The target is mycothiol acetyltransferase.

Target sequence: MSAEAQSEIIVRPVRDVDAEALGRVHAQCWHETYDHLISKAALEKVSPRRMAELWTHWAAQGPEFKMSVALVDREIVGFVGSGPARDKDAPAFRELYFIYLLDALHGTGIGQKLFDAAVEKDEPLYLWVAEDNPRAHRFYTRNGFALDGATHTEPFLGETLTEVRFVRS

Starting nanobody, numbered sequentially along the chain: QVQLVESGGGLVQAGGSLRLSCAASGYTISSYSMGWYRQAPGKERELVAGIDYIIDSTYYADSVKGRFTISRDNAKNTVYLQMNSLKPEDTAVYYCAAKDINRRAAAYWGQGTQVTVSS

Here is the predicted structure of the unmutated complex.
């Protein structure tokens, strides 16, 4: 057991130089999260390059947008984004846009570190999450969220995905 | 923020054609998945056609396949819906919508444009 037996974990704001790595990690997280909900053929079309282009834009947004990455041994393994509500009749002023972590890193506390970087203590906010994602549902419940009964089923990657809304007051 | 303005609706005879346009401002449409929705009186709003940004593919509802074509012109920041072989049942208010890749439901909507197909 060397000095590296404990991996170094860093959570920090996104930088524009992260965009290519974020595009790859984002695409991989979609594969891992949606592989039981979306066909493999559709998931294989997901473009890390197009996702990296979006990250260049998101990394340049103002301070009302809280975008952070998690690194383990200098490699990006997860990310989080929050900001102003995007839904017309949103149940809260702030929205958690996404929180993703590579499967290998679940159960390590990194997800909580990411969440805490994007969400203030006791901050009201809401999010949408796949209906069939029990790990995420448990995570949000543990962080004070509850389902409010809202749901939608919409096209995703040429197929459909059903999402449910969690709200924290 | 994205602002969307539809145009090109109107009254047309069955079998005719119309081209709807959706001009976007705020952000470049090439960074969003775009869709055309319609709502007839007394019916639920339905997705008619879409372009997915991430996989760069198109979607069409079964009721319009082979008759409608969605396209985009990134230089003009505009999405189009070419509607051919129109039928009275295509009568509806047509809406342009945009969504961020991390959302499944459309987050930004236009005000709509009326299409009326007479027999």
């Amino acid at each position: 057991m060397s000095a590296e037996a404990q991996s170094e974990i860093i959570v920090r704001p996104v930088r524009d130089v992260d965009a290519e790595a974020l595009g790859r990690v984002h695409a991989q997280c979609w594969h891992e999260t949606y592989d039981h909900l979306i066909s493999k053929a559709a998931l294989e079309k997901v473009s890390p390059r197009r996702m990296a282009e979006l990250w260049t834009h998101w990394a340049a947004q103002g301070p009302e947008f809280k975008m952070s990455v998690a690194l383990v041994d200098r490699e990006i393994v997860g990310f989080v984004g929050s900001g102003p509500a995007r839904d017309k009749d949103a149940p809260a002023f702030r929205e958690l846009y996404f929180i993703y972590l590579l499967d290998a890193l679940h159960g390590t506390g990194i997800g909580q570190k990411l969440f805490d970087a994007a969400v203030e203590k006791d901050e009201p906010l809401y999010l949408w999450v796949a209906e069939d994602n029990p790990r995420a549902h448990r995570f949000y419940t543990r962080n004070g969220f509850a389902l409010d009964g809202a749901t939608h089923t919409e096209p995703f990657l040429g197929e459909t995905l059903t999402e449910v809304r969690f709200v924290r007051s | 923020q994205v602002q969307l303005v539809e145009s090109g609706g109107g009254l047309v005879q069955a079998g005719g054609s119309l081209r709807l346009s959706c001009a976007a401002s705020g952000y470049t449409i090439s960074s969003y998945s775009m869709g055309w929705y319609r709502q007839a009186p007394g019916k639920e709003r339905e997705l008619v056609a879409g372009i997915d940004y991430i996989i760069d593919s198109t979607y069409y509802a079964d009721s319009v396949k082979g008759r409608f074509t969605i396209s985009r012109d990134n230089a003009k920041n505009t999405v189009y819906l070419q509607m051919n072989s129109l039928k009275p049942e295509d009568t509806a208010v047509y809406y342009c919508a945009a969504k961020d890749i991390n959302r499944r439901a459309a987050a930004y909507w236009g005000q709509g444009t009326q299409v009326t197909v007479s027999s």

All structures and binding effects described here are computed, and none has been measured.

## Design 1: N102I

Asn102, in the nanobody's CDR3, rests against target Phe98. With N102I, predicted affinity is essentially unchanged. Isoleucine also reaches target His26 and Trp58, but the added contact brings no evident benefit, and the starting sequence remains the incumbent.

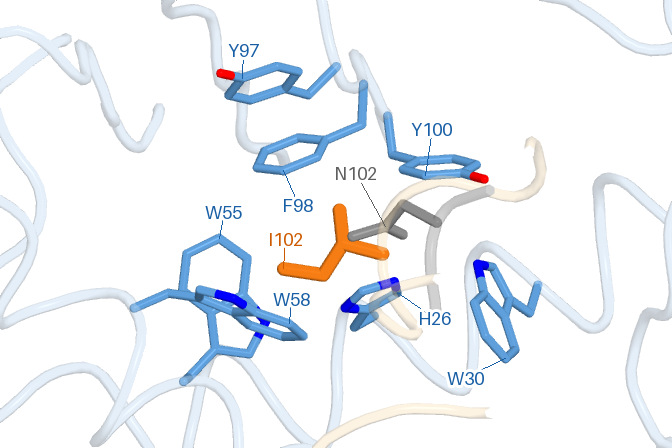
N102I near target His26, Trp58 and Phe98, with the old side chain gray, the new one orange and target residues blue. Each close-up shows one of several predicted models, with close polar atoms joined by dashes; the description keeps to bonds found in a majority of the models.

## Design 2: R104V

R104V replaces a CDR3 arginine that hydrogen-bonds to target Tyr34 and lies against Phe156 and Glu163. Predicted affinity rises, and this design becomes the incumbent. Valine gives up the hydrogen bond but nestles among target His152, Glu154, Phe156, Leu161 and Glu163. A compact hydrophobic group probably suits this partly nonpolar patch better than a long, charged one.

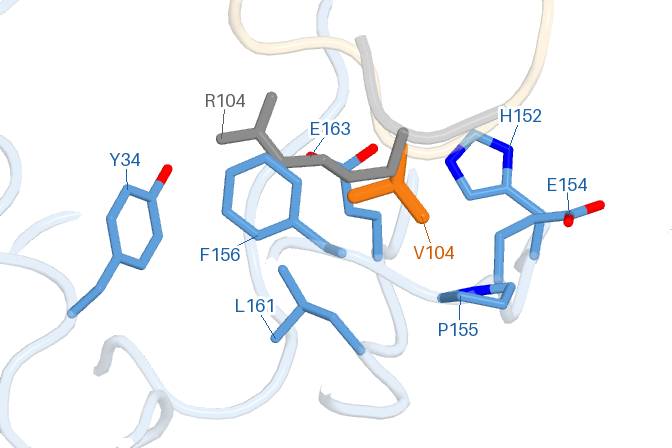
R104V with target Tyr34, Phe156, Leu161 and Glu163.

## Design 3: I54L

In CDR2, Ile54 touches target Trp30, Val46, Arg50, Met51 and Leu54. The substitution I54L leaves predicted affinity about level, so the incumbent stands. Leucine retains only Trp30 and Met51, a loss perhaps offset by a new salt bridge between binder Lys99 and target Glu154.

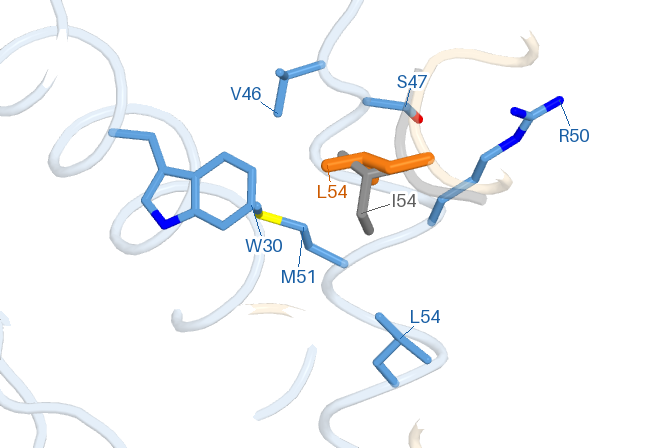
I54L with target Trp30, Val46 and Met51.

## Design 4: I54V

I54V shortens the same isoleucine in its largely hydrophobic site. The result is a comparable predicted binder and is not kept. Valine touches target Val46 and Met51, and its backbone hydrogen-bonds to that of Ser47. The site appears to tolerate several aliphatic shapes.

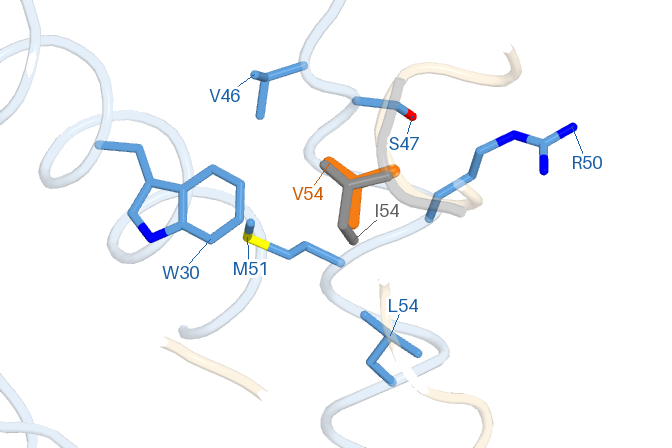
I54V with target Val46, Ser47 and Met51.

## Design 5: D56Y

Asp56 in CDR2 forms a salt bridge with target Arg50. Predicted affinity hardly moves with D56Y, and the incumbent is retained. Tyrosine only grazes Arg50, while binder Ser57 gains a hydrogen bond to the backbone of target Gly158. The salt bridge seems replaceable.

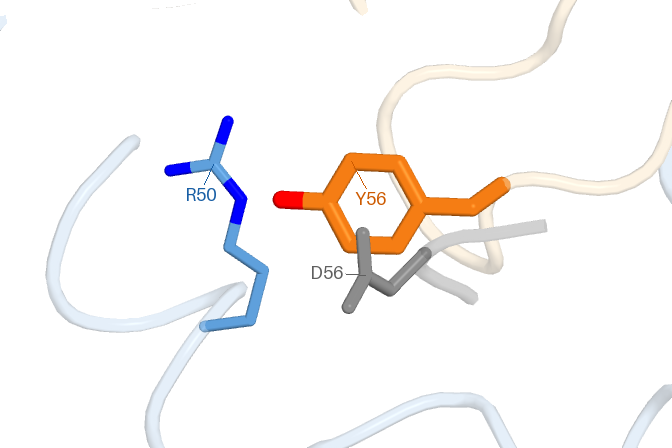
D56Y beside target Arg50.

## Design 6: Y59E

Y59E alters a CDR2 tyrosine that leans on target Pro155. This design is a better predicted binder and takes over as the incumbent. Glutamate merely brushes target Pro155 and Gly158, so its own contacts do not explain the gain. A shift in the pose may contribute, since binder Ser30, Ile101 and Tyr108 now meet target His57, Trp55 and Arg86, respectively.

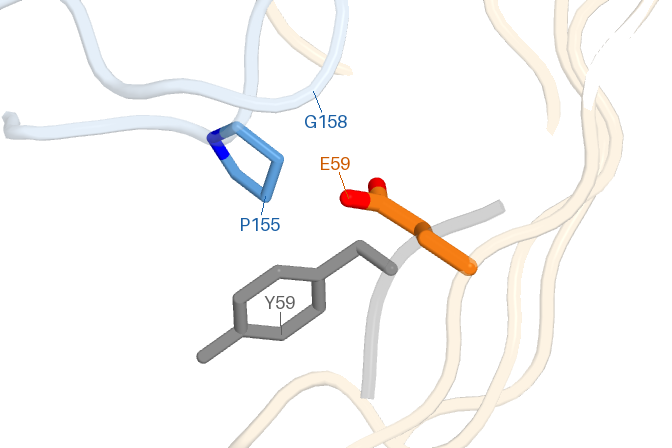
Y59E with target Pro155 and Gly158.

## Design 7: Y53S

Tyr53 in CDR2 lies against target Arg50 and Leu54, hydrogen-bonding to Glu53 and, through its backbone, to Arg50. With Y53S, predicted affinity falls. Serine preserves only the backbone bond, and is probably too small to cover this face of the target helix.

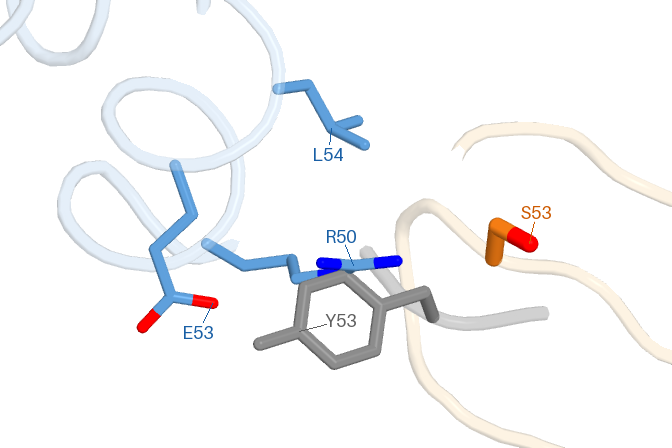
Y53S with target Arg50, Glu53 and Leu54.

## Design 8: Y32F

Y32F removes the hydroxyl from a CDR1 tyrosine in contact with target Trp30. The design is a poorer predicted binder. Phenylalanine loses Trp30 and only skims target Leu54 and Trp58. The hydroxyl may help position the ring, although no hydrogen bond to the target is evident.

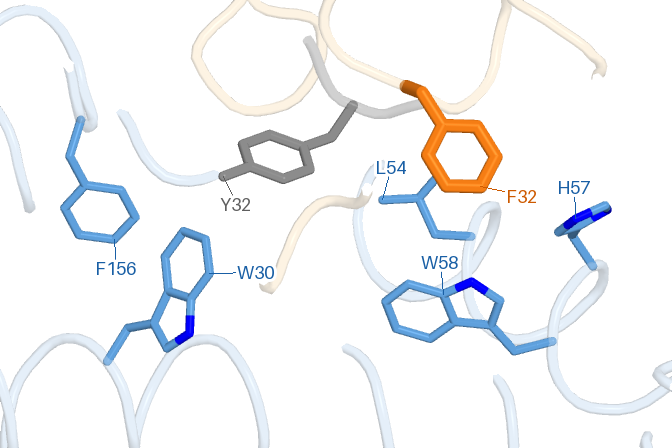
Y32F with target Trp30, Leu54 and Trp58.

## Design 9: I55W

Ile55 in CDR2 sits among target Lys45, Val46 and Leu157. On the substitution I55W, predicted affinity falls sharply. Tryptophan has the same neighbors, but binder Leu47 and Ile101 lose touch with target Pro155 and Trp55, respectively. The bulky indole may force the nanobody into a less favorable position.

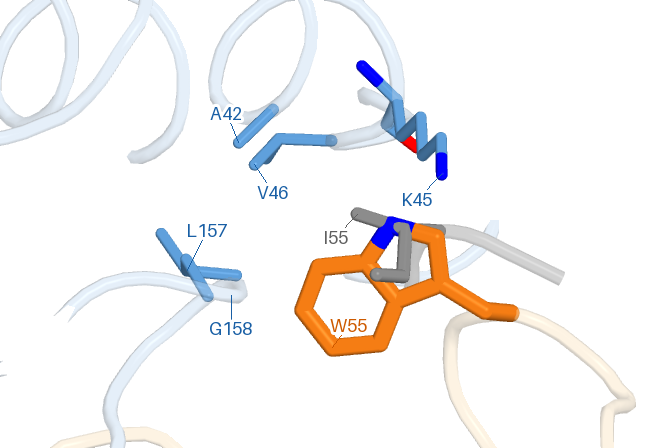
I55W with target Lys45, Val46 and Leu157.

## Design 10: V104Y

V104Y revisits the CDR3 valine, which in the incumbent contacts target Phe156, Leu161 and Glu163. Predicted affinity falls. Tyrosine holds only Glu163, abandoning the hydrophobic partners. Like the original arginine, it is probably too large to settle where valine does.

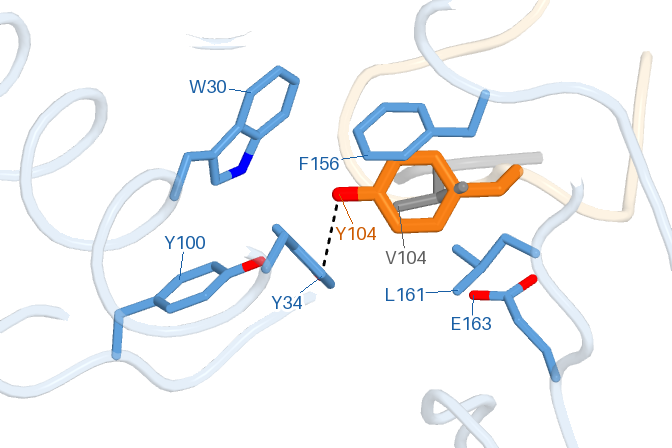
V104Y with target Phe156, Leu161 and Glu163.

## Design 11: D56E

D56E lengthens the CDR2 aspartate paired with target Arg50. A poorer predicted binder results, even though glutamate forms salt bridges with both target Arg49 and Arg50. Binder Tyr53 loses its backbone hydrogen bond to Arg50, suggesting that the new pairing comes at the expense of the loop's fit.

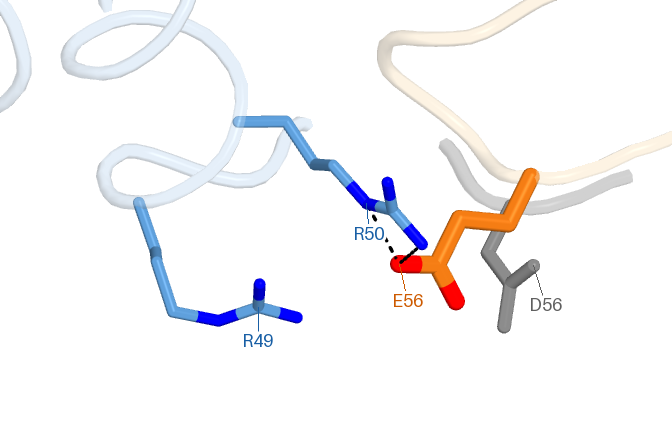
D56E with target Arg49 and Arg50.

## Design 12: Y53I

Y53I puts a branched aliphatic residue in place of the CDR2 tyrosine that engages target Arg50, Glu53 and Leu54. Predicted affinity falls. Isoleucine keeps Leu54 and the backbone bond, but loses the packing against Arg50 and the hydrogen bond to Glu53. Together with serine, this suggests that the site favors tyrosine's broad ring and polar tip.

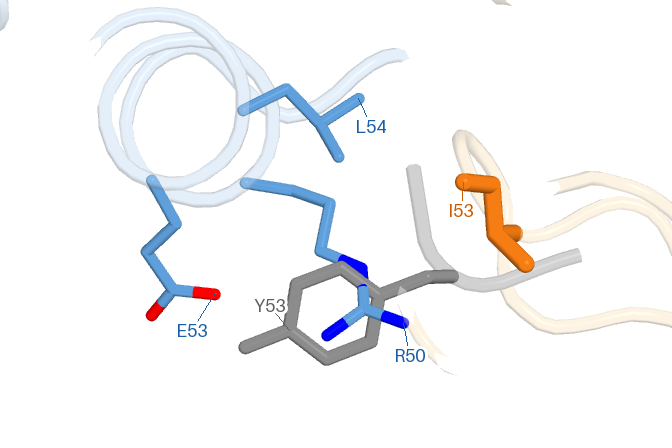
Y53I with target Arg50, Glu53 and Leu54.

## Design 13: A105P

Ala105 in CDR3 abuts target His152 and Glu154. A105P yields a poorer predicted binder. Proline keeps both partners, but binder Tyr32, Leu47 and Ile101 lose contacts elsewhere. Its ring may constrain the loop unfavorably or crowd a tight space.

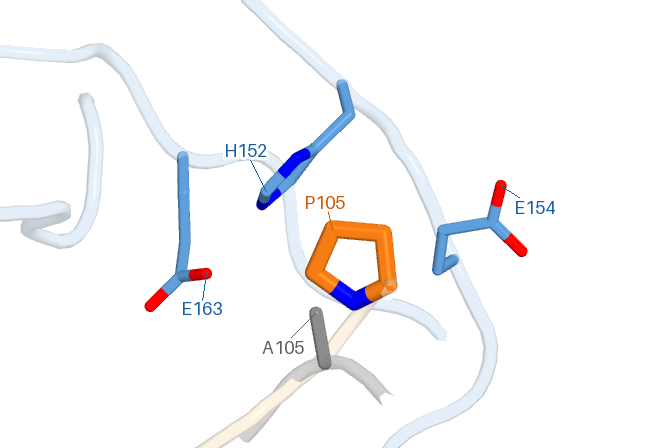
A105P with target His152 and Glu154.

## Design 14: A105F

A105F places an aromatic ring at the same alanine, next to target His152 and Glu154. Predicted affinity falls. Phenylalanine gains no new partner, and binder Ser30 parts from target His57. The contacts explain little, though both substitutions here are consistent with limited room.

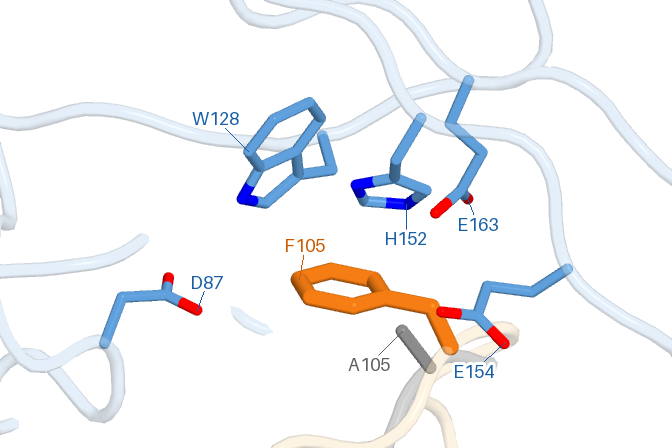
A105F with target His152, Glu154 and Trp128.

## Design 15: Y32D

Y32D exchanges the CDR1 tyrosine beside target Trp30 for a short acid. The design is a poorer predicted binder than the incumbent. Aspartate makes only glancing contact with target Leu54. As with phenylalanine, the Trp30 contact disappears, which may underlie both outcomes.

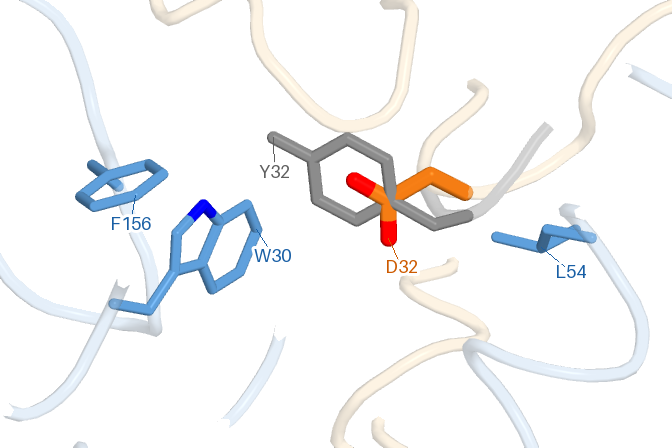
Y32D with target Trp30 and Leu54.

## Design 16: N102D

In the incumbent, Asn102 of CDR3 touches target Trp58, Tyr97 and Phe98 and hydrogen-bonds to Arg86. N102D makes little difference to predicted affinity and is not adopted. Aspartate stays against Phe98 but hydrogen-bonds instead to target His26, Trp30 and Tyr100. These bonds may only compensate for the lost contacts and the cost of placing a charge among aromatic rings.

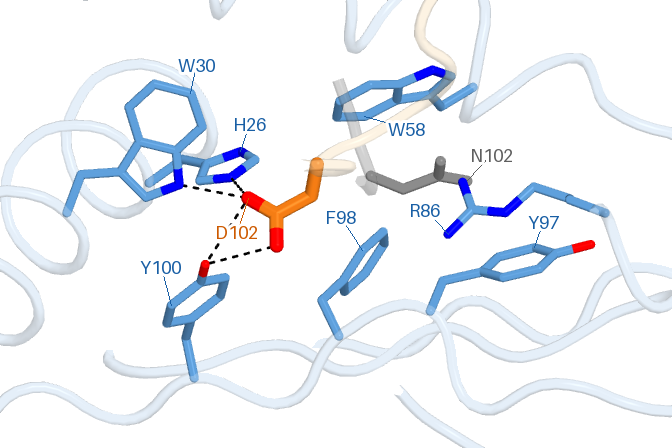
N102D with target His26, Trp30, Phe98 and Tyr100.

## Design 17: N102S

N102S shortens that asparagine, between target Arg86 and the rings of Trp58, Tyr97 and Phe98. Predicted affinity rises, making this design the incumbent. Serine retains the same partners and the hydrogen bond, so the contact pattern offers no clear explanation. The smaller residue may fit more easily, and binder Arg103 no longer presses against the like-charged target Arg86, though it stays close.

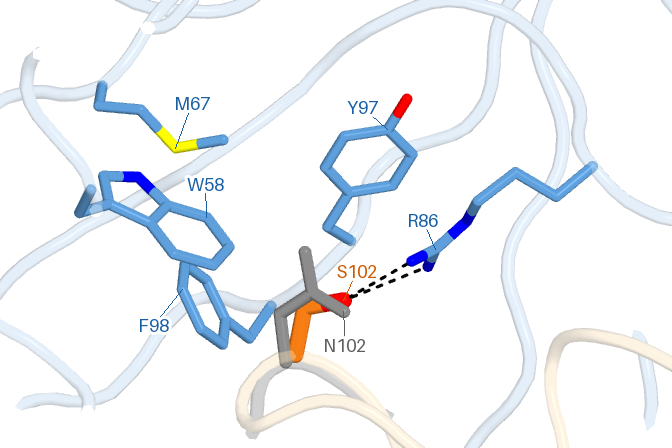
N102S with target Trp58, Arg86, Tyr97 and Phe98.

## Final design and target preferences

The best design carries R104V, Y59E and N102S. It is a far better predicted binder than the starting nanobody, and its interface is modelled with moderate confidence.

Final sequence: QVQLVESGGGLVQAGGSLRLSCAASGYTISSYSMGWYRQAPGKERELVAGIDYIIDSTEYADSVKGRFTISRDNAKNTVYLQMNSLKPEDTAVYYCAAKDISRVAAAYWGQGTQVTVSS

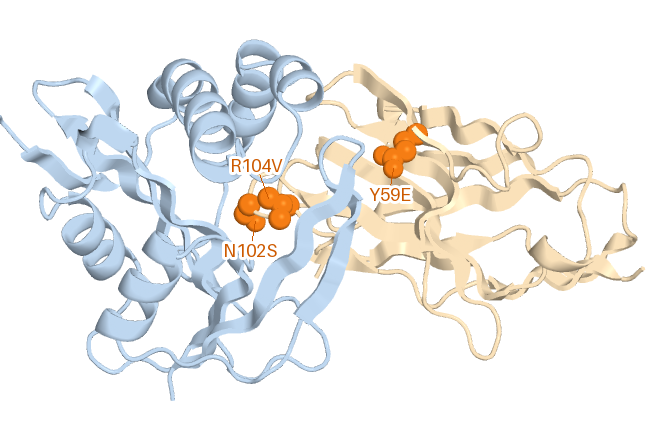
The final complex, with the target pale blue, the binder pale orange and the side chains that differ from the start as orange spheres.

In CDR3, the predictions favor a compact hydrophobic residue at 104, facing target Phe156 and Leu161, a small polar residue at 102, beside target Trp58, Tyr97, Phe98 and Arg86, and alanine at 105. Binder Ile101 contacts target Leu54, Trp55 and Trp58, while binder Asp100 and Arg103 form salt bridges, the first with target Arg86 and the second with Asp87 and Glu95. These three binder positions remain untested.

In CDR1 and CDR2, the predictions favor tyrosine at 32, against target Trp30, and at 53, across target Arg50, Glu53 and Leu54. Position 54 accepts isoleucine, leucine or valine, and isoleucine is strongly preferred to tryptophan at 55. Glutamate outperforms tyrosine at 59 despite little direct contact.

The predictions argue against added bulk at binder positions 55, 104 and 105, proline at 105, replacing the tyrosines at 32 and 53, and lengthening Asp56 to glutamate. On this target, a side chain's fit appears to matter more than extra salt bridges or hydrogen bonds.